Researcher: The binder covers a largely hydrophobic surface of a VapC family toxin from Bacteroidota, a type II toxin-antitoxin protein, where strands meet a helix and nearby loops.

The target is: MNGIDLQAFCDTNIAIYLLSGDEHLAELLQGMDTKLSFITELELLSKPNITPGETVKTKAFINQCTVVDISPAIKKKVIEIRLKMKIKLPDAIIAASAITLGLPIITADKQFEKIPGLSAIIVNR

The starting 73-residue minibinder is: MEEILRAIEELLRRMSMEEKRRFARDFLVEFAQYIDERAEEADEETKEELRRFRQALQAVVLKAIAEQVSRRQ

A model of the two together, with the target as the first chain:
């Protein structure tokens, strides 16, 4: 086992861009431990009209990442965030996971910059 | 601490993409491990300051990489 790689969360849209073959995002994440929330895993695999071929490709991508499951600490943080700001539940779960683990999030959505305690890396697509 | 982070951020801007990734791989990982080992000997306030510094440093490095990738669009 080598040393600690750089670690970052991706939100669901960044994961979708990576699955679609975005070369700039792939270059950014090269050599990193990419974290996904369990909610991102669910959103990717439960896409309406997903084909068996897409399922295989999506599972292969997820297997290259580290999936972070829900925990009591993450649930507490989700509640705190949503009491203070208007944010959709999946986004709050992703943000809470990153905050709880002390990791930055890579996203195109500027709303994450407004979340206290979260380091957001805004990428332009 | 913020002065150190600004200096590192400036240094990173002058690095090539390969140099940034090497910095992340060879220095940041070893430095983070060193900080974690020293944090066990510190009081709680110092432990929290070291954790925040490590997180900020990781974010600074990641931002520099992301900005360089973005400029190539």
């Amino acid at each position: 086992m080598n040393g600690i790689d750089l670690q970052a969360f991706c939100d669901t849209n960044i994961a979708i861009y990576l699955l679609s073959g975005d070369e700039h995002l792939a270059e950014l994440l090269q050599g990193m431990d990419t974290k996904l929330s369990f909610i991102t895993e669910l959103e990717l695999l439960s896409k309406p009209n997903i084909t068996p071929g897409e399922t295989v490709k999506t599972k292969a991508f997820i297997n290259q990442c580290t999936v972070v499951d829900i925990s009591p600490a993450i649930k507490k943080k989700v509640i705190e965030i949503r009491l203070k700001m208007k944010i959709k539940l999946p986004d709050a779960i992703i943000a809470a996971s990153a905050i709880t683990l002390g990791l930055p999030i890579i996203t195109a959505d500027k709303q994450f910059e407004k979340i206290p305690g979260l380091s957001a890396i805004i990428v332009n697509r | 601490m913020e002065e150190i982070l600004r200096a590192i951020e400036e240094l990173l801007r002058r690095m090539s993409m390969e140099e940034k990734r090497r910095f992340a791989r060879d220095f940041l990982v070893e430095f983070a491990q060193y900080i974690d080992e020293r944090a066990e000997e510190a009081d709680e306030e110092t432990k929290e300051e070291l954790r925040r510094f490590r997180q900020a440093l990781q974010a600074v490095v990641l931002k520099a990489i992301a900005e360089q990738v973005s400029r190539r669009q």

How do they fit together?

Modeller: The binder's third helix lies across target L6, L28, M32, I106 and I121, while its second helix reaches target I4, L6, E27 and Q30. All structures and binding effects here are computed estimates, and only experiments could confirm them.

Researcher: What does L62I do in the binder's third helix?

Modeller: It is predicted to stabilize the complex. Isoleucine keeps leucine's contacts with target M32, I106 and I121 but trades P104 for L6, which binder V61 now also meets. Branching nearer the backbone may suit this hydrophobic patch. The design becomes the parent sequence.

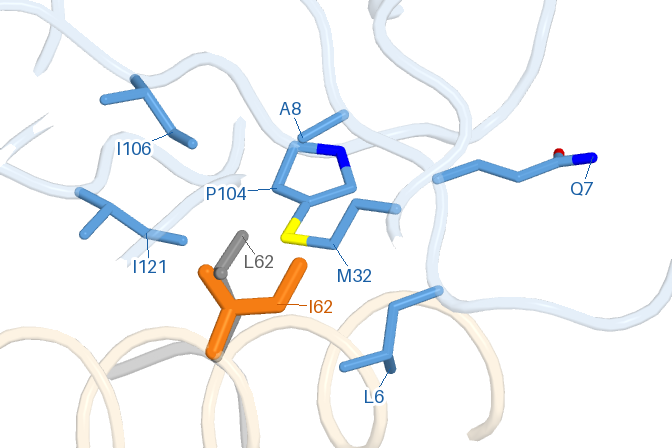
L62I near target L6, M32, I106 and I121, with the old side chain gray, the new one orange and target residues blue. Dashes in these pictures mark polar contacts in a single prediction; some don't hold up in repeat predictions, and the text doesn't count them.

Researcher: And R21K, in the second helix?

Modeller: The calculation has no preference, so the parent sequence stands. Lysine reproduces arginine's hydrogen bonds to the backbone of target E27 and Q30, and binder M17 gains contact with E27.

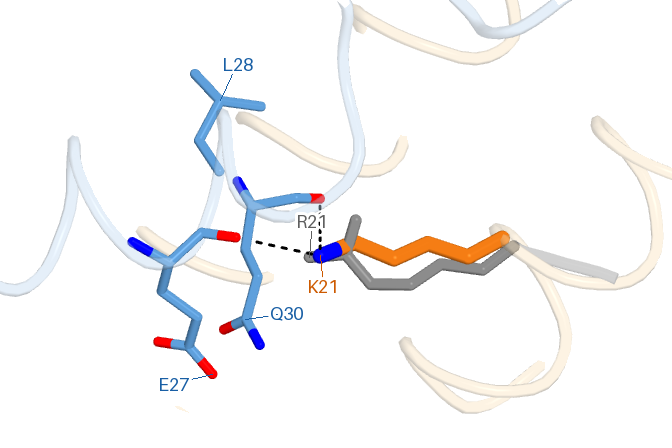
R21K beside target E27, L28 and Q30.

Researcher: What about V29E on that helix?

Modeller: Predicted stability is about the same, and valine stays. Both side chains rest against target I4, so this spot seems to tolerate a charge.

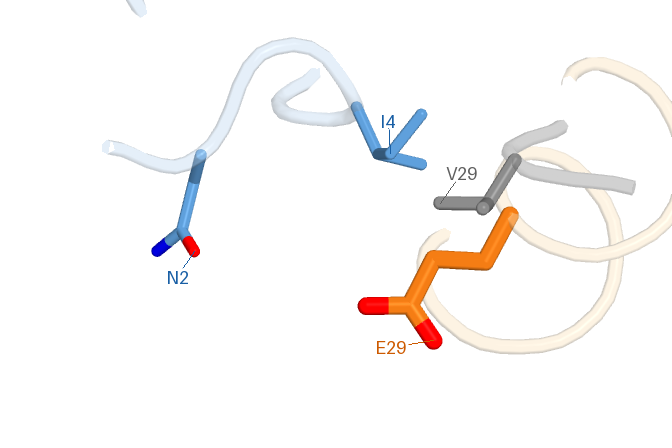
V29E with target N2 and I4.

Researcher: How does Q58N fare in the third helix?

Modeller: The calculation favors it, and it is carried forward. Asparagine keeps the hydrogen bond to the backbone of target Q7 but gives up glutamine's packing against L6 and Q7. Binder A59 now meets target P104, and binder K63 meets I121, so the shorter amide may let the helix settle closer.

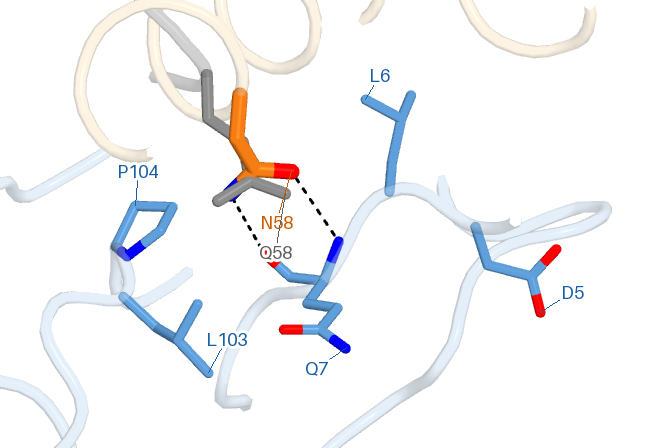
Q58N near target L6, Q7 and P104.

Researcher: Further along that helix, what comes of S70N?

Modeller: This change is predicted to stabilize the complex and joins the parent sequence. Serine had no consistent partner. Asparagine hydrogen-bonds to the backbone of target I122 and N124 and lies against V123 and N124, plausibly securing the helix's far end.

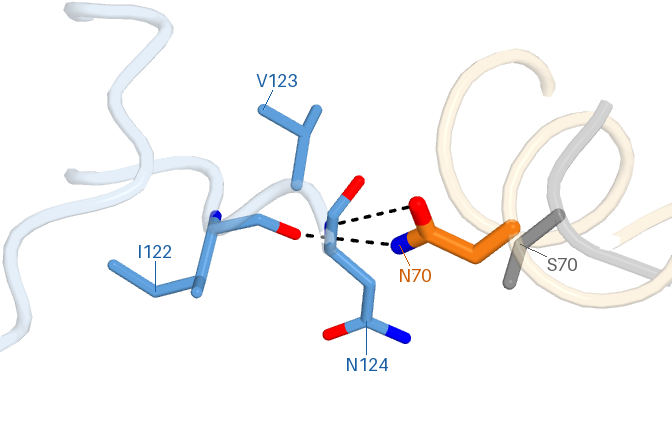
S70N alongside target I122, V123 and N124.

Researcher: What happens with I62N?

Modeller: It is strongly disfavored by the calculation and discarded. Isoleucine sat among target L6, M32, I106 and I121, whereas this design cannot be placed reliably on the target. Burying an amide among side chains that offer no hydrogen bonds is the likely cost.

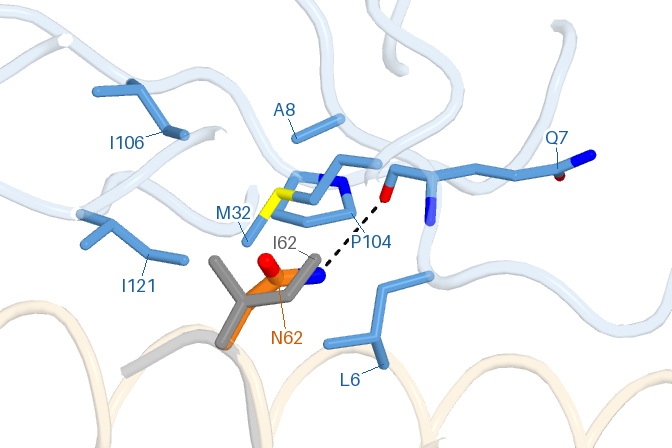
I62N amid target L6, M32, I106 and I121.

Researcher: And R25K, in the second helix?

Modeller: The prediction hardly moves, so arginine remains. Neither side chain holds a lasting contact with the target, and the positive charge is conserved.

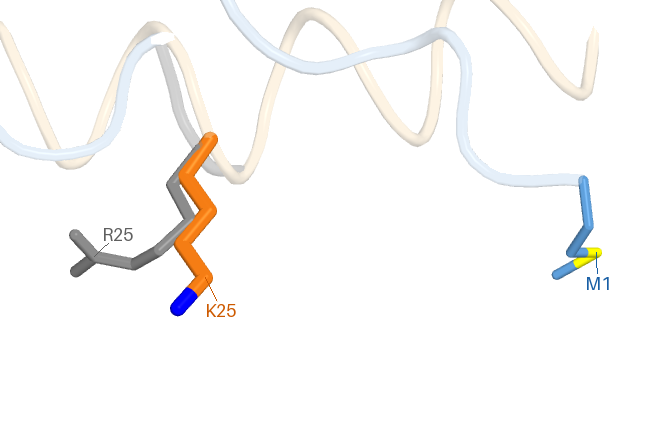
R25K with target M1.

Researcher: What do I62F and I65D do together?

Modeller: They are predicted to destabilize the complex greatly, and neither is kept. Binder I62 occupied the hydrophobic patch and I65 touched target L28, but now no dependable binding arrangement emerges. The ring may be too bulky, or the aspartate costly to bury; the pair doesn't separate those possibilities.

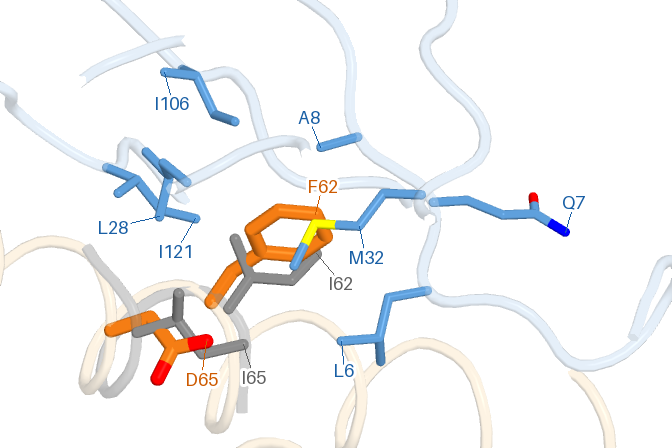
I62F and I65D near target L6, L28, M32 and I121.

Researcher: Back in the second helix, what about R21Q?

Modeller: It is neither favored nor disfavored, and arginine stays. Glutamine loses the hydrogen bonds to the backbone of target E27 and Q30 and only grazes E27, which suggests those bonds contribute little.

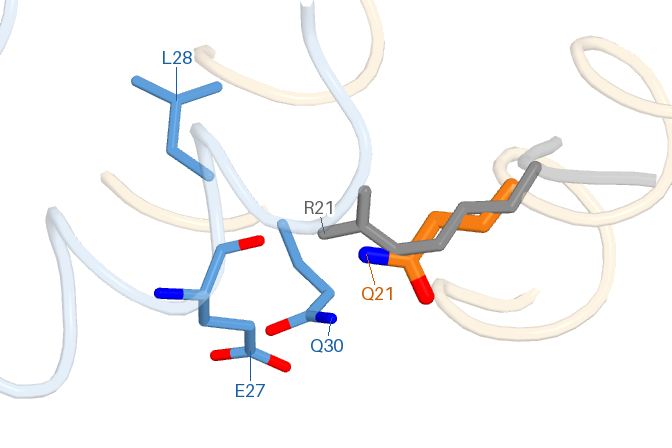
R21Q beside target E27 and Q30.

Researcher: Does R54G, in the third helix, matter?

Modeller: Predicted stability is essentially unchanged, and the change is set aside. Neither residue engages the target consistently. Glycine generally weakens helices, but no penalty shows here.

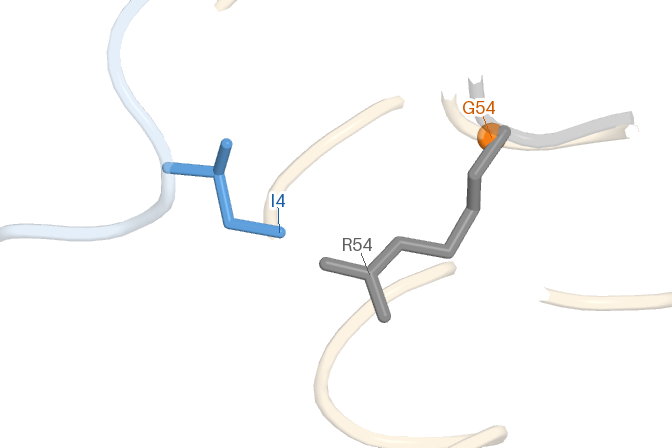
R54G with target I4.

Researcher: What does A66I do on the same helix?

Modeller: The calculation disfavors it, so alanine is retained. Isoleucine adds target I106, I121 and V123 to alanine's contact with L28. However, binder I65 loses target L28, binder R21 loses its bond to Q30, and binder R72 loses a salt bridge with E27. The extra bulk may wedge the helix away.

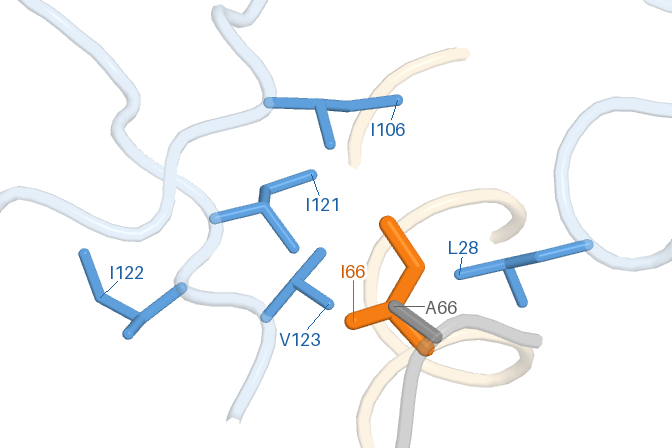
A66I among target L28, I106, I121 and V123.

Researcher: And I65M combined with V69I?

Modeller: The pair is predicted to stabilize the complex, and both enter the parent sequence. At binder position 65, contact widens from target L28 alone to L6, L28 and M32. Position 69 keeps target H24 and exchanges L28 for E27, while the binder's own L28 leaves target L6. Flexible methionine may fill the hydrophobic surface better, though neither change can be credited alone.

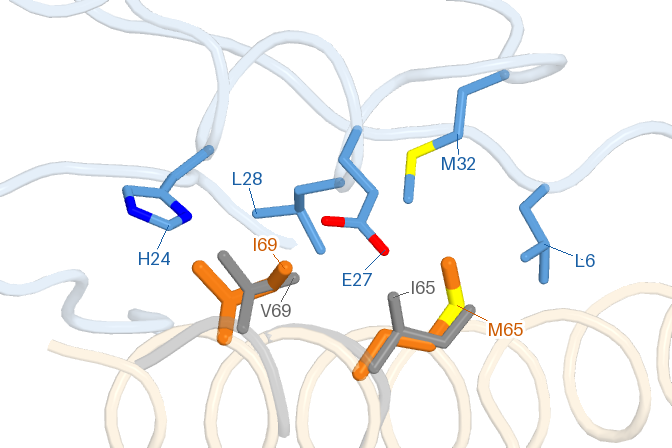
I65M and V69I with target L6, H24, E27, L28 and M32.

Researcher: What comes of V29N in the second helix?

Modeller: It leaves predicted stability about level and is not adopted. Valine only brushes target I4 in this parent sequence. Asparagine rests against it and hydrogen-bonds to its backbone, but an exposed bond may merely replace one with water.

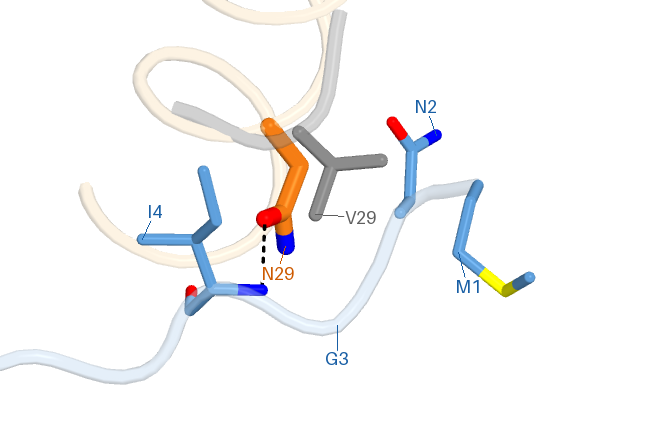
V29N near target G3 and I4.

Researcher: How about M17L, also in that helix?

Modeller: The calculation is indifferent, so methionine remains. Leucine makes fuller contact with target E27 than methionine's glancing one, while binder M65 loses target L6, possibly an even trade.

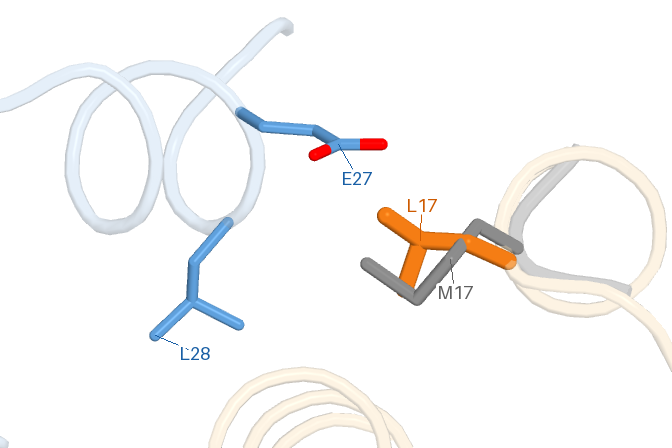
M17L beside target E27 and L28.

Researcher: What if I4L, in the binder's first helix, accompanies V29N?

Modeller: The predicted effect is negligible, and neither is kept. Binder position 4 stays clear of the target with either residue. Binder N29 again lies against target I4, now bonding to the backbone of both G3 and I4, while binder M65 loses target M32.

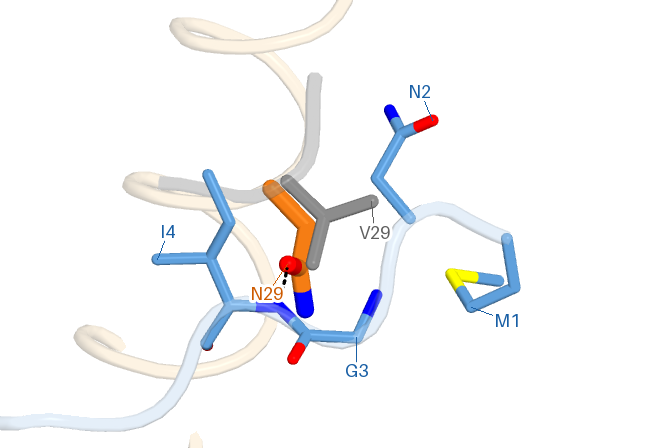
V29N with target M1, N2, G3 and I4.

Researcher: And R54F in the third helix?

Modeller: The design is about as stable as the parent sequence in the calculation, so arginine stays. Arginine skims target I4 here, and phenylalanine finds no regular partner. As with glycine, the position seems to matter little.

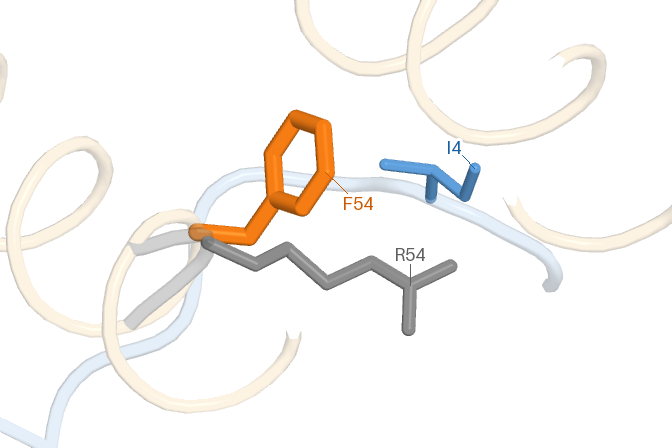
R54F with target I4.

Researcher: What does M17H do?

Modeller: It is predicted to destabilize the complex and is dropped. Where methionine grazed target E27, histidine presses against it and bonds to its backbone. Binder L28 and N58 gain target L6, while binder M65 loses M32. That loss also occurred with I4L and V29N at no evident cost, so the contacts don't settle the cause.

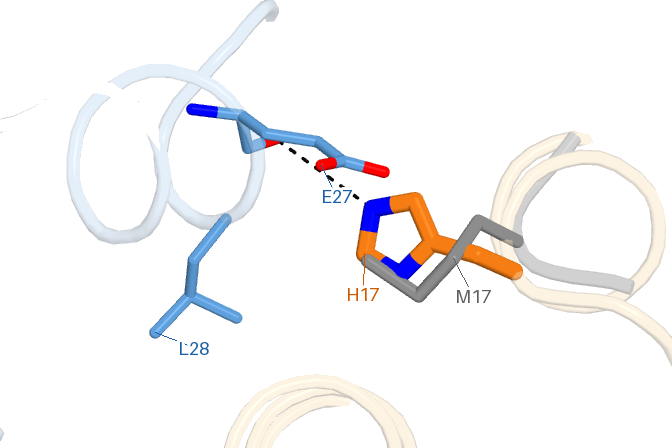
M17H beside target E27 and L28.

Researcher: And R25I?

Modeller: This change is disfavored by the calculation and left out. Neither residue has a stable target contact, and binder N58 gains target L6, so the interface offers no clear explanation. Since lysine was tolerated, a long, charged side chain may suit this helical position.

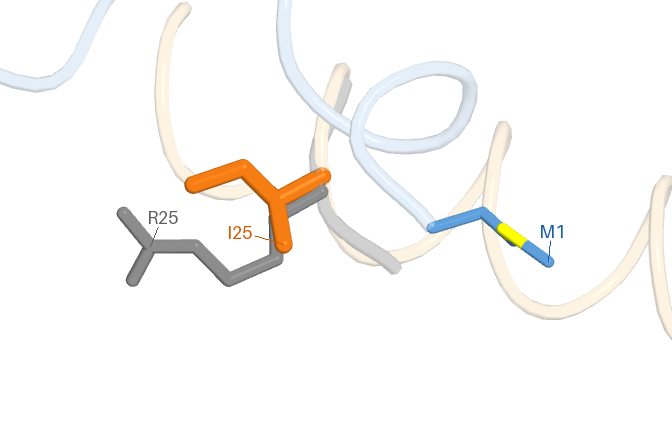
R25I with target M1.

Researcher: Which design comes out best overall?

Modeller: The one carrying Q58N, L62I, I65M, V69I and S70N, all in the third helix. It is strongly favored over the starting design, and its interface is predicted with confidence.

Its sequence is: MEEILRAIEELLRRMSMEEKRRFARDFLVEFAQYIDERAEEADEETKEELRRFRQALNAVVIKAMAEQINRRQ

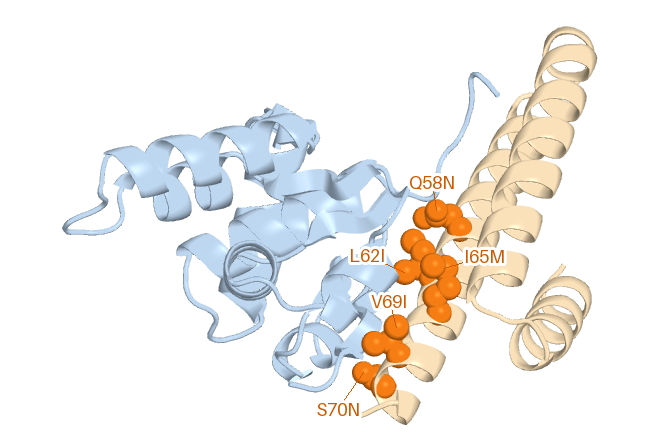
The final complex, with the target pale blue, the binder pale orange and side chains that differ from the start as orange spheres.

Researcher: So what does this target want from a binder?

Modeller: The predictions favor a helix with a well-fitted hydrophobic center and polar anchors on either side. At binder position 62, they prefer isoleucine against target L6, M32, I106 and I121. Methionine at 65 and isoleucine at 69, favored as a pair, extend coverage over target L28, H24 and E27, while position 66 does better small. Asparagines at binder 58 and 70 bond to the target backbone at Q7 and at I122 and N124.

Binder positions 21, 29 and 54 tolerate the substitutions tried, and extra hydrogen bonds from 29 bring no predicted gain. The calculations argue against asparagine at 62, phenylalanine there combined with aspartate at 65, a bulky branched residue at 66, histidine at 17 and isoleucine at 25. They favor a side chain that fits without displacing its neighbors over one that simply adds contacts.